# Reading an antibody interface with RpfC

The starting design is an antibody Fv whose heavy-chain and light-chain loops sit against helices and neighbouring loops of the sensory/regulatory protein RpfC from Planctomycetaceae.

Target sequence, possibly a single domain of the protein: MNLAKESMSDASPQLLVADDDCAFRETVLEFLEPHFQTIAVDCAEHAIEVVSTTSIDVVLFDMHMHVMTGLDAIRWLREHQSRLPCILMTSDLSQELEAEAYGLETFSVLRKPPRAQHLIDTIHCALEL

Starting design: VH: QITLKESGPTLVKPTQTLTLTCTFSGFSLSTSKIDVSWIRQPPGKALEWLASIYFDNEKDNNPSLKSRLTVTKDTSKNQVVLTMTNMDPVDTATYYCAREEQGEVLGYTLAVWGQGTLVTVSS VL: DIQMTQSPSSLSTSVGDRVTITCRASQGVFSFLAWYQQKPGKAPKLLIYAASKLHSGVASRFSGSGSGTDFTFTISSLQPEDVATYFCQQDFSVPLTFGQGTKLEIK

This is the structural model for those sequences.
């Protein structure tokens, strides 16, 4: 059975990265751009604006952003009827955080910094939704 | 300044278990988000990655040695410990611990290495 | 496992010469490729990370390039202190794997 999303696009998937660490954002852009169309923002609120105004296929959220956390952003998206695949990154991984994130239909929770192969594989899996 | 030092026996008999300790100075494992790797180098040969222990206590072992390797972290002693069972003469090598670059975003390059300790496995 | 193959296995050249060493990965590693220098009796020293980025404190005569499967390490003007063995390493996936090394000597 072909998924409608996959059959409708030959273009590079559109990835949004939200992280307030400038070095991380720049590194992720350099690494991922050959394979994905990548937009990077420095806060969750801007990420929500981009998702609302641009066709985004996967979002990569840092957990620890000022005012609104990555998890807060995922919660907001679910409350506004978005099923957008979201990947949450955190340096403070815990069972409690994972349980809460998966309860919000977060696609995956990754350690930060993630291992590069794990990040790429996770993004590819999320895009097959 | 951050330094790592390997310690343990320099001579081991076949079938014995090797225990090596990596001790950190100038850095705290309990308050730092760092990953530590063990690497070995047989004399005149290429480097071989053995295992890593991550800041969140997840671990990866080289699949070719997986059942023989255990890596643990003792933050109270600022140490990472490698245990390798059933030693054989082919395991003779210089053993290094190394930490991955602090603040590195996606890569796991080995920026700080210990001096290494030669372990000889011989009757 | 991703195999890393270096060429040449050894190299003898003169002070001031440009040195080029290549590294090929058996499958794509993007830019997750590091270069190390190892002098006799010493631990490896990180020179280049992310294929092309110079590690802090490393001399500017060292450089790296490439992505995917084919990578190049260059010393723009060989110095006497550069006599060492050089290794590439992919850090894209576990197991982390190293090239077999290139031994660099001065004529």
């Amino acid at each position: 059975m072909n998924l409608a999303k996959e059959s409708m696009s030959d273009a590079s998937p559109q990835l949004l990265v939200a992280d307030d660490d400038c070095a991380f954002r720049e590194t992720v852009l350099e690494f991922l751009e050959p394979h994905f169309q990548t937009i990077a923002v420095d806060c969750a609120e801007h990420a929500i604006e981009v998702v609302s105004t641009t066709s985004i296929d996967v979002v990569l959220f840092d957990m620890h952003m000022h005012v609104m956390t990555g998890l807060d952003a995922i919660r907001w998206l679910r409350e506004h009827q978005s099923r957008l695949p979201c990947i949450l990154m955190t340096s403070d991984l815990s069972q409690e955080l994972e349980a809460e994130a998966y309860g919000l239909e977060t696609f995956s929770v990754l350690r930060k910094p993630p291992r590069a192969q794990h990040l790429i594989d996770t993004i590819h899996c999320a895009l097959e939704l | 300044q951050i330094t790592l030092k390997e310690s343990g026996p320099t001579l081991v008999k076949p079938t014995q278990t090797l225990t090596l300790t990596c001790t950190f100075s100038g850095f705290s494992l309990s308050t730092s988000k760092i990953d530590v790797s063990w690497i070995r180098q047989p004399p005149g040969k290429a480097l071989e990655w053995l295992a890593s222990i991550y800041f969140d206590n997840e671990k990866d072992n080289n699949p070719s040695l997986k059942s023989r390797l255990t890596v643990t972290k003792d933050t109270s002693k600022n140490q990472v410990v490698l245990t390798m069972t059933n030693m054989d003469p082919v395991d003779t090598a210089t053993y290094y611990c190394a930490r991955e670059e602090q603040g590195e975003v996606l890569g796991y390059t080995l920026a700080v290495w210990g001096q290494g300790t030669l372990v000889t496995v011989s009757s | 496992d991703i195999q890393m193959t270096q060429s040449p296995s050894s190299l003898s050249t003169s002070v001031g010469d440009r040195v080029t060493i290549t590294c090929r990965a058996s499958q794509g590693v993007f830019s997750f490729l590091a270069w190390y220098q190892q002098k006799p009796g010493k631990a490896p020293k990180l020179l280049i990370y992310a294929a092309s980025k110079l590690h802090s404190g490393v001399a500017s005569r060292f450089s790296g390039s490439g992505s995917g499967t084919d990578f190049t390490f260059t010393i723009s003007s060989l110095q006497p202190e550069d006599v060492a063995t050089y290794f590439c390493q992919q850090d894209f996936s576990v197991p982390l794997t190293f090239g077999q090394g290139t031994k660099l000597e001065i004529k």

All structures and changes in binding here come from computation, not experiment. Residues are numbered sequentially along each chain, not by an antibody scheme.

Heavy-chain Val105 and Leu106 rest on a largely hydrophobic target patch that includes Phe24, Thr27 and Phe31. Heavy-chain Tyr54, Phe55, Tyr108 and nearby acidic residues meet target Arg111 and Arg115. Light-chain Phe30 and Phe32 flank target Phe31, while light-chain Phe92 lies along target Ala116 and Gln117.

Each design is compared with the parent sequence, meaning the best one so far.

## Around the target's arginines

Problem: What happens on changing heavy-chain tyrosine 108 to asparagine?

Solution: Predicted affinity falls, and the parent sequence stays. The tyrosine lies against target Arg115 and hydrogen-bonds to its backbone and to target Arg111. The asparagine cannot be placed reliably, but it is probably too short to do the ring's work.

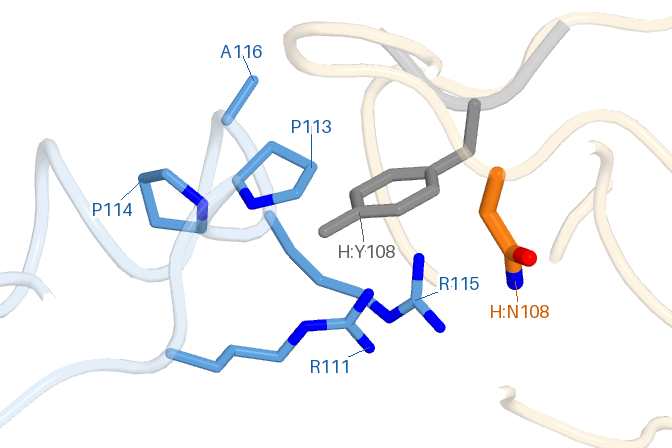
Heavy-chain tyrosine 108 to asparagine near target Arg111 and Arg115, with the old side chain gray, the new one orange and target residues blue. Only one of the repeated predictions is pictured each time, with dashes for its possible hydrogen bonds; some don't hold up in repeat predictions, and the text doesn't count them.

Problem: How does the complex respond to changing heavy-chain phenylalanine 55 to tyrosine?

Solution: Computed binding goes up sharply, and this becomes the parent sequence. Phenylalanine simply leans on target Arg111 and Lys112. Tyrosine still touches Arg111 and adds hydrogen bonds to the target backbone at Thr90, Ser91 and Lys112. The hydroxyl's new bonds appear to outweigh the loss of a salt bridge between heavy-chain Asp35 and target Arg111.

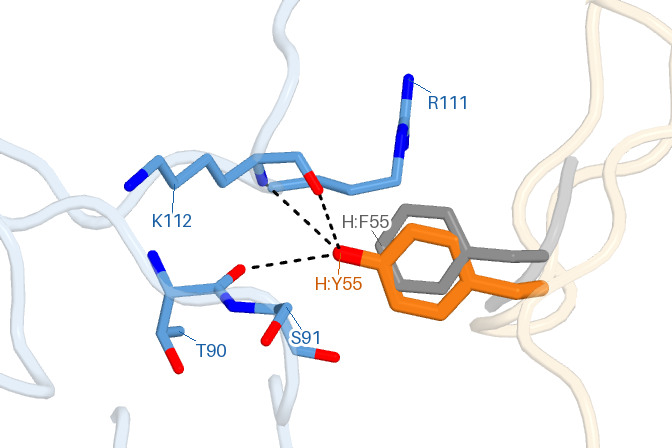
Heavy-chain phenylalanine 55 to tyrosine, with target Thr90, Ser91, Arg111 and Lys112.

## The helical patch and its surroundings

Problem: One design changes heavy-chain leucine 106 to phenylalanine and light-chain aspartate 91 to serine. How does it fare?

Solution: It is a far poorer predicted binder and is dropped. The leucine nestles among target Phe24, Val28, Phe31, Pro114 and Leu119, whereas the aspartate has no lasting target contact. Neither new residue has a dependable modelled position, so this design alone cannot show which is responsible.

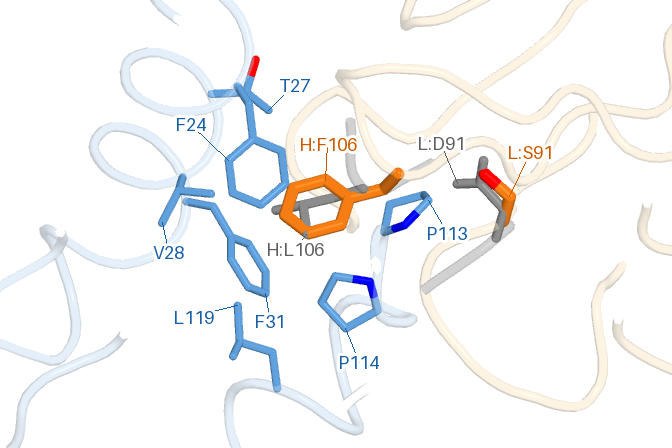
Heavy-chain leucine 106 to phenylalanine and light-chain aspartate 91 to serine, with target Phe24, Val28 and Phe31.

Problem: What follows from changing heavy-chain valine 105 to tryptophan, heavy-chain tyrosine 108 to glycine and light-chain phenylalanine 30 to leucine?

Solution: The combination is predicted to destabilize the complex greatly and is not kept. Heavy-chain Trp105 meets target Phe31 instead of the valine's partners, Ala23, Phe24 and Thr27. Heavy-chain Gly108 loses the tyrosine's hold on target Pro113 and only grazes Arg115. Light-chain Leu30 keeps target His35 but loses Phe31. Any of these losses could contribute.

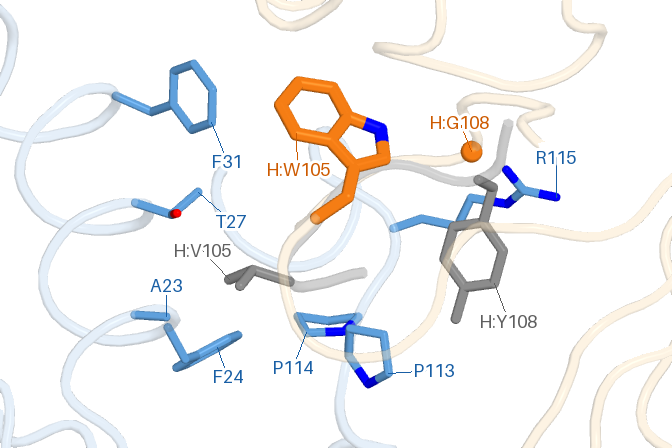
Heavy-chain valine 105 to tryptophan and tyrosine 108 to glycine, with target Phe24, Phe31, Pro113 and Arg115.

Problem: What is the effect of changing heavy-chain aspartate 56 to lysine and heavy-chain valine 105 to threonine?

Solution: Predicted affinity falls steeply, so the parent sequence stands. The aspartate forms a salt bridge with target Arg111, and the valine touches target Ala23, Phe24 and Thr27. Where the new side chains sit is uncertain. Lysine may repel the arginine, and threonine may bring a hydroxyl onto a mostly nonpolar surface.

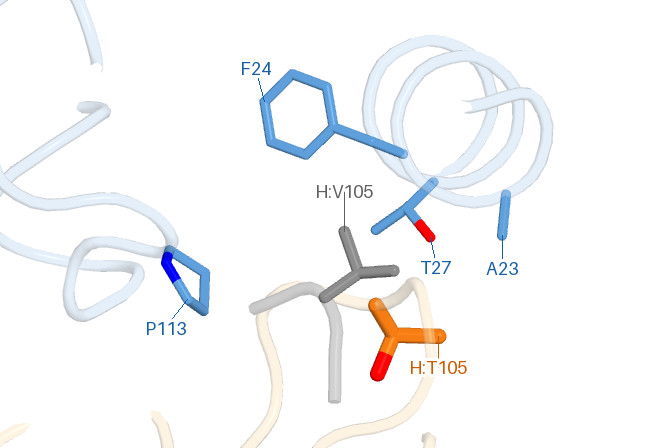
Heavy-chain valine 105 to threonine, with target Ala23, Phe24 and Thr27.

Problem: What does changing heavy-chain leucine 106 to phenylalanine do by itself?

Solution: Computed binding is about the same, and the parent sequence is retained. The ring keeps the leucine's partners and adds target Thr27, Pro113 and Ala116, while the light chain also gains contacts. The patch seems to accept either hydrophobic side chain, and broader contact does not guarantee higher predicted affinity.

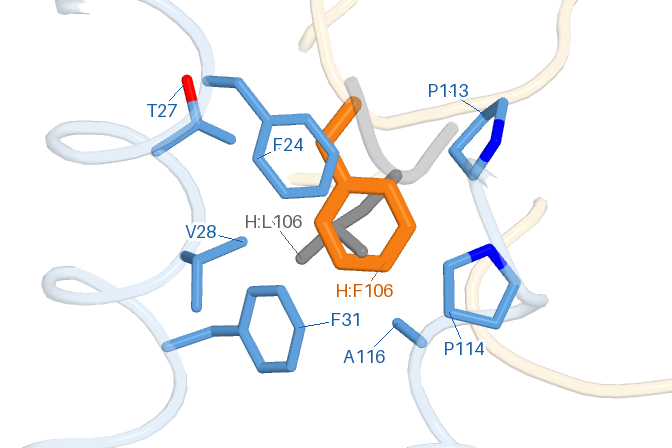
Heavy-chain leucine 106 to phenylalanine, with target Phe24, Thr27, Phe31, Pro113 and Ala116.

Problem: How does a design fare that changes heavy-chain aspartate 56 to glycine and light-chain phenylalanine 30 to arginine?

Solution: It is predicted to bind worse and is set aside. The arginine hydrogen-bonds to target His35 and the backbone of target Phe31, but the glycine gives up the salt bridge to target Arg111. Target Arg115 trades heavy-chain Glu100 for heavy-chain Asp60 as a partner, and heavy-chain Tyr55 and Tyr108 lose some packing. The losses plausibly outweigh the gains, though neither replacement is isolated.

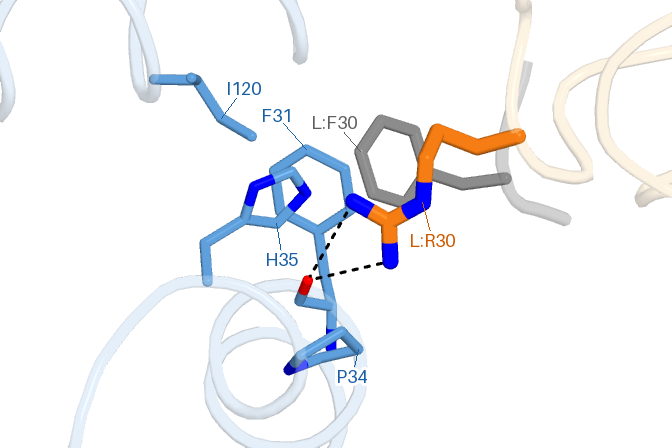
Light-chain phenylalanine 30 to arginine, with target Phe31, Pro34 and His35.

Problem: What if the only replacement is light-chain aspartate 91 to serine?

Solution: Computed binding goes down sharply, and the aspartate stays. Contacts do not explain this, since the aspartate has no consistent target partner and the serine's placement is unclear. Aspartate may support the antibody's own loops. This replacement could account for the earlier drop when it accompanies heavy-chain Phe106.

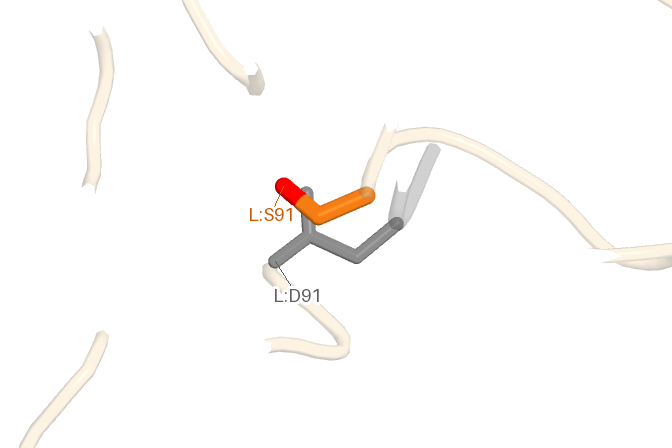
Light-chain aspartate 91 to serine, with no target residue near enough to draw.

Problem: What comes of changing heavy-chain leucine 106 to phenylalanine, heavy-chain alanine 111 to aspartate and light-chain phenylalanine 30 to tyrosine?

Solution: Predicted affinity rises, and all three enter the parent sequence. Light-chain Tyr30 keeps target Phe31, reaches Pro34 and hydrogen-bonds to His35, while light-chain Ser31 gains a hydrogen bond to target Glu30. Heavy-chain Phe106 adds target Thr27 and Pro113 but leaves Leu119. Heavy-chain position 111 has no persistent target contact in either form. Because the phenylalanine alone is neutral, the gain probably needs at least one of the other replacements.

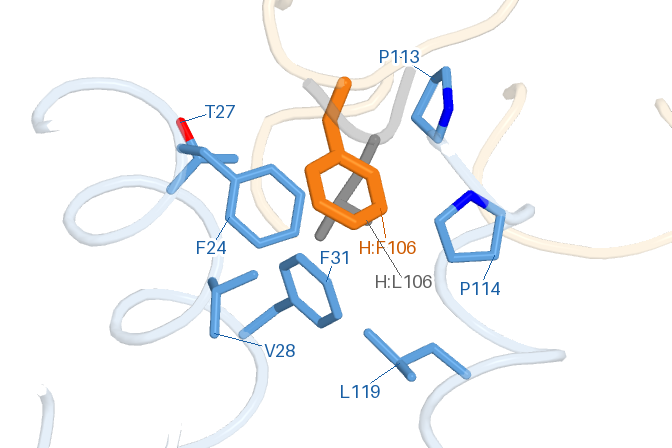
Heavy-chain leucine 106 to phenylalanine, with target Phe24, Val28, Phe31 and Pro114.

Problem: What results from changing heavy-chain valine 105 to leucine and light-chain tyrosine 30 to phenylalanine?

Solution: The pair is predicted to destabilize the complex, so neither is kept. Valine sits against target Ala23 and Phe24, whereas leucine only brushes Ala23 and Thr27. Light-chain Phe30 touches target Glu30, Phe31 and Pro34 but lacks the hydroxyl that bonds to His35. A poorer fit, the missing bond or both may be responsible.

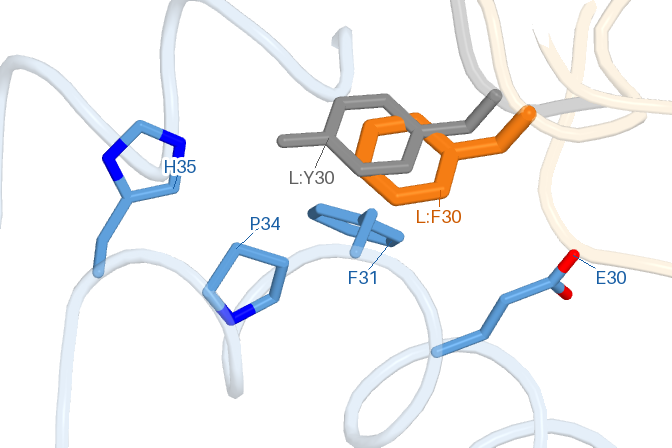
Light-chain tyrosine 30 to phenylalanine, with target Glu30, Phe31, Pro34 and His35.

## Along the target from Arg111 to Arg115

Problem: What happens on changing heavy-chain tyrosine 108 to phenylalanine?

Solution: Predicted affinity is essentially unchanged, and the parent sequence keeps tyrosine. Hydrogen bonds to target Arg111 and the Pro113 backbone disappear, but the ring still covers Pro113 and Arg115 and adds Pro114. Heavy-chain Tyr55 also gains a bond to the backbone of target Lys112. Taken with the asparagine result, this suggests that the ring matters more than the hydroxyl.

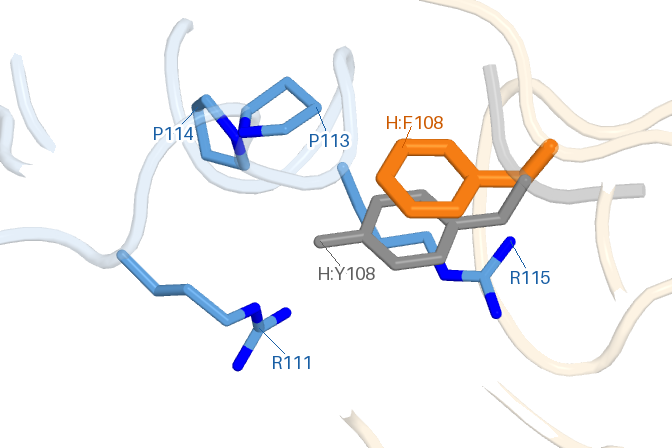
Heavy-chain tyrosine 108 to phenylalanine, with target Arg111, Pro113, Pro114 and Arg115.

Problem: How does the complex respond to changing heavy-chain glutamine 102 to alanine and heavy-chain glycine 103 to leucine?

Solution: This design is a better predicted binder and becomes the parent sequence. Alanine touches target Pro113 just as glutamine does, and neither glycine nor leucine holds a target contact. Heavy-chain Tyr55 shifts a backbone hydrogen bond from target Thr90 to Leu93, while heavy-chain Tyr54 and Tyr108 lose contacts with the target's arginines. None of this clearly explains the gain, which might reflect a change in loop shape.

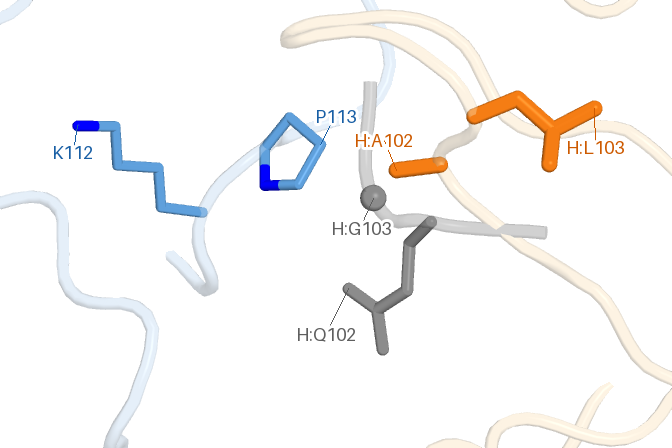
Heavy-chain glutamine 102 to alanine and glycine 103 to leucine, with target Lys112 and Pro113.

Problem: What is the effect of changing heavy-chain alanine 102 to isoleucine?

Solution: The replacement is predicted to stabilize the complex and is carried forward. Both residues meet target Pro113, but the larger nonpolar side chain probably covers the proline ring more fully. Elsewhere, heavy-chain Tyr108 gains contact with target Arg115, and heavy-chain Phe106 loses target Val28.

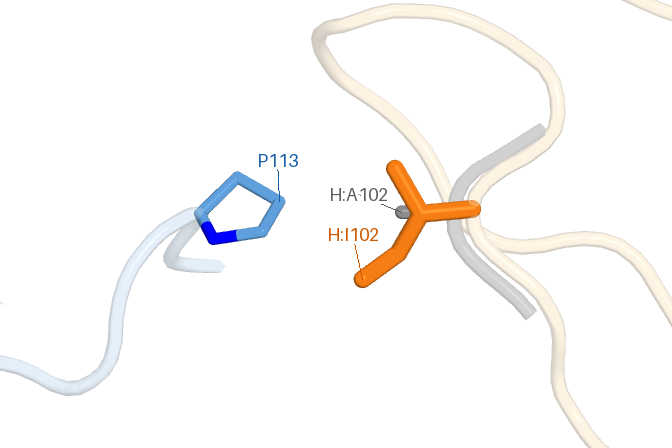
Heavy-chain alanine 102 to isoleucine, beside target Pro113.

Problem: What follows from changing heavy-chain aspartate 56 to threonine and light-chain serine 31 to lysine?

Solution: Computed binding goes up, and both join the parent sequence. Threonine gives up the salt bridge with target Arg111 but rests against both that residue and Leu93, so a negative charge is apparently dispensable here. Light-chain position 31 makes no stable target contact before or after, although lysine might favor the acidic target Glu30. Light-chain Tyr30 gains a hydrogen bond to that glutamate, and heavy-chain Phe106 gains target Val28 and Arg115. Neither replacement can be credited separately.

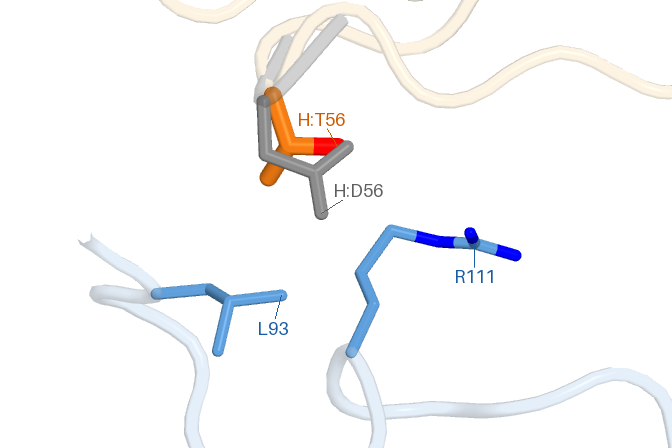
Heavy-chain aspartate 56 to threonine, with target Leu93 and Arg111.

Problem: How does a design fare that changes heavy-chain tyrosine 108 to phenylalanine and light-chain valine 94 to glycine?

Solution: It is predicted to bind far worse and is discarded. Phenylalanine again keeps the ring contacts without the hydrogen bonds. Valine lies against target Arg115, which glycine scarcely reaches. Since the phenylalanine is neutral in an earlier parent sequence, glycine is the likelier cause, perhaps through lost packing or a looser loop.

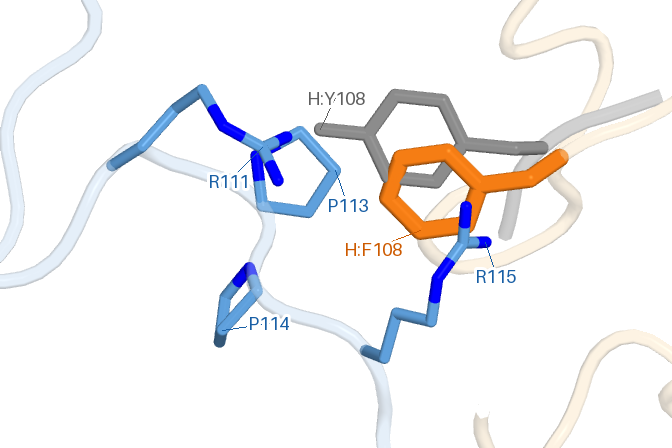
Heavy-chain tyrosine 108 to phenylalanine, near target Arg111, Pro113 and Arg115.

## The whole interface

The best design overall is the parent sequence that acquires heavy-chain Thr56 and light-chain Lys31, and it is predicted to bind far better than the start. It also carries heavy-chain Tyr55, Ile102, Leu103, Phe106 and Asp111, and light-chain Tyr30.

Final design: VH: QITLKESGPTLVKPTQTLTLTCTFSGFSLSTSKIDVSWIRQPPGKALEWLASIYYTNEKDNNPSLKSRLTVTKDTSKNQVVLTMTNMDPVDTATYYCAREEILEVFGYTLDVWGQGTLVTVSS VL: DIQMTQSPSSLSTSVGDRVTITCRASQGVYKFLAWYQQKPGKAPKLLIYAASKLHSGVASRFSGSGSGTDFTFTISSLQPEDVATYFCQQDFSVPLTFGQGTKLEIK

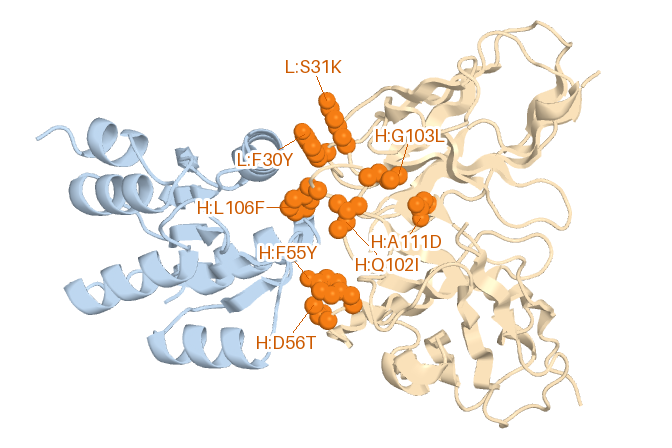
The final complex, with the target pale blue, the binder pale orange and side chains that differ from the start as orange spheres.

On the target's helical patch, the predictions favor nonpolar side chains of suitable size: a compact valine at heavy-chain 105 and leucine or phenylalanine at heavy-chain 106. At the patch's polar rim they lean toward tyrosine at light-chain 30, although the evidence for this tyrosine and for the valine comes only from combined replacements.

Around target Arg111 to Arg115, they favor tyrosine at heavy-chain 55, whose hydroxyl reaches the target backbone near Ser91, along with an aromatic ring at heavy-chain 108 and isoleucine at heavy-chain 102. Threonine at heavy-chain 56 and valine at light-chain 94 appear to supply useful packing against the arginines.

The predictions argue against serine in place of light-chain Asp91, despite its lack of steady target contact, and against losing the ring at heavy-chain 108. Less certainly, they disfavor lysine or glycine at heavy-chain 56, glycine at light-chain 94, and larger or more polar residues at heavy-chain 105.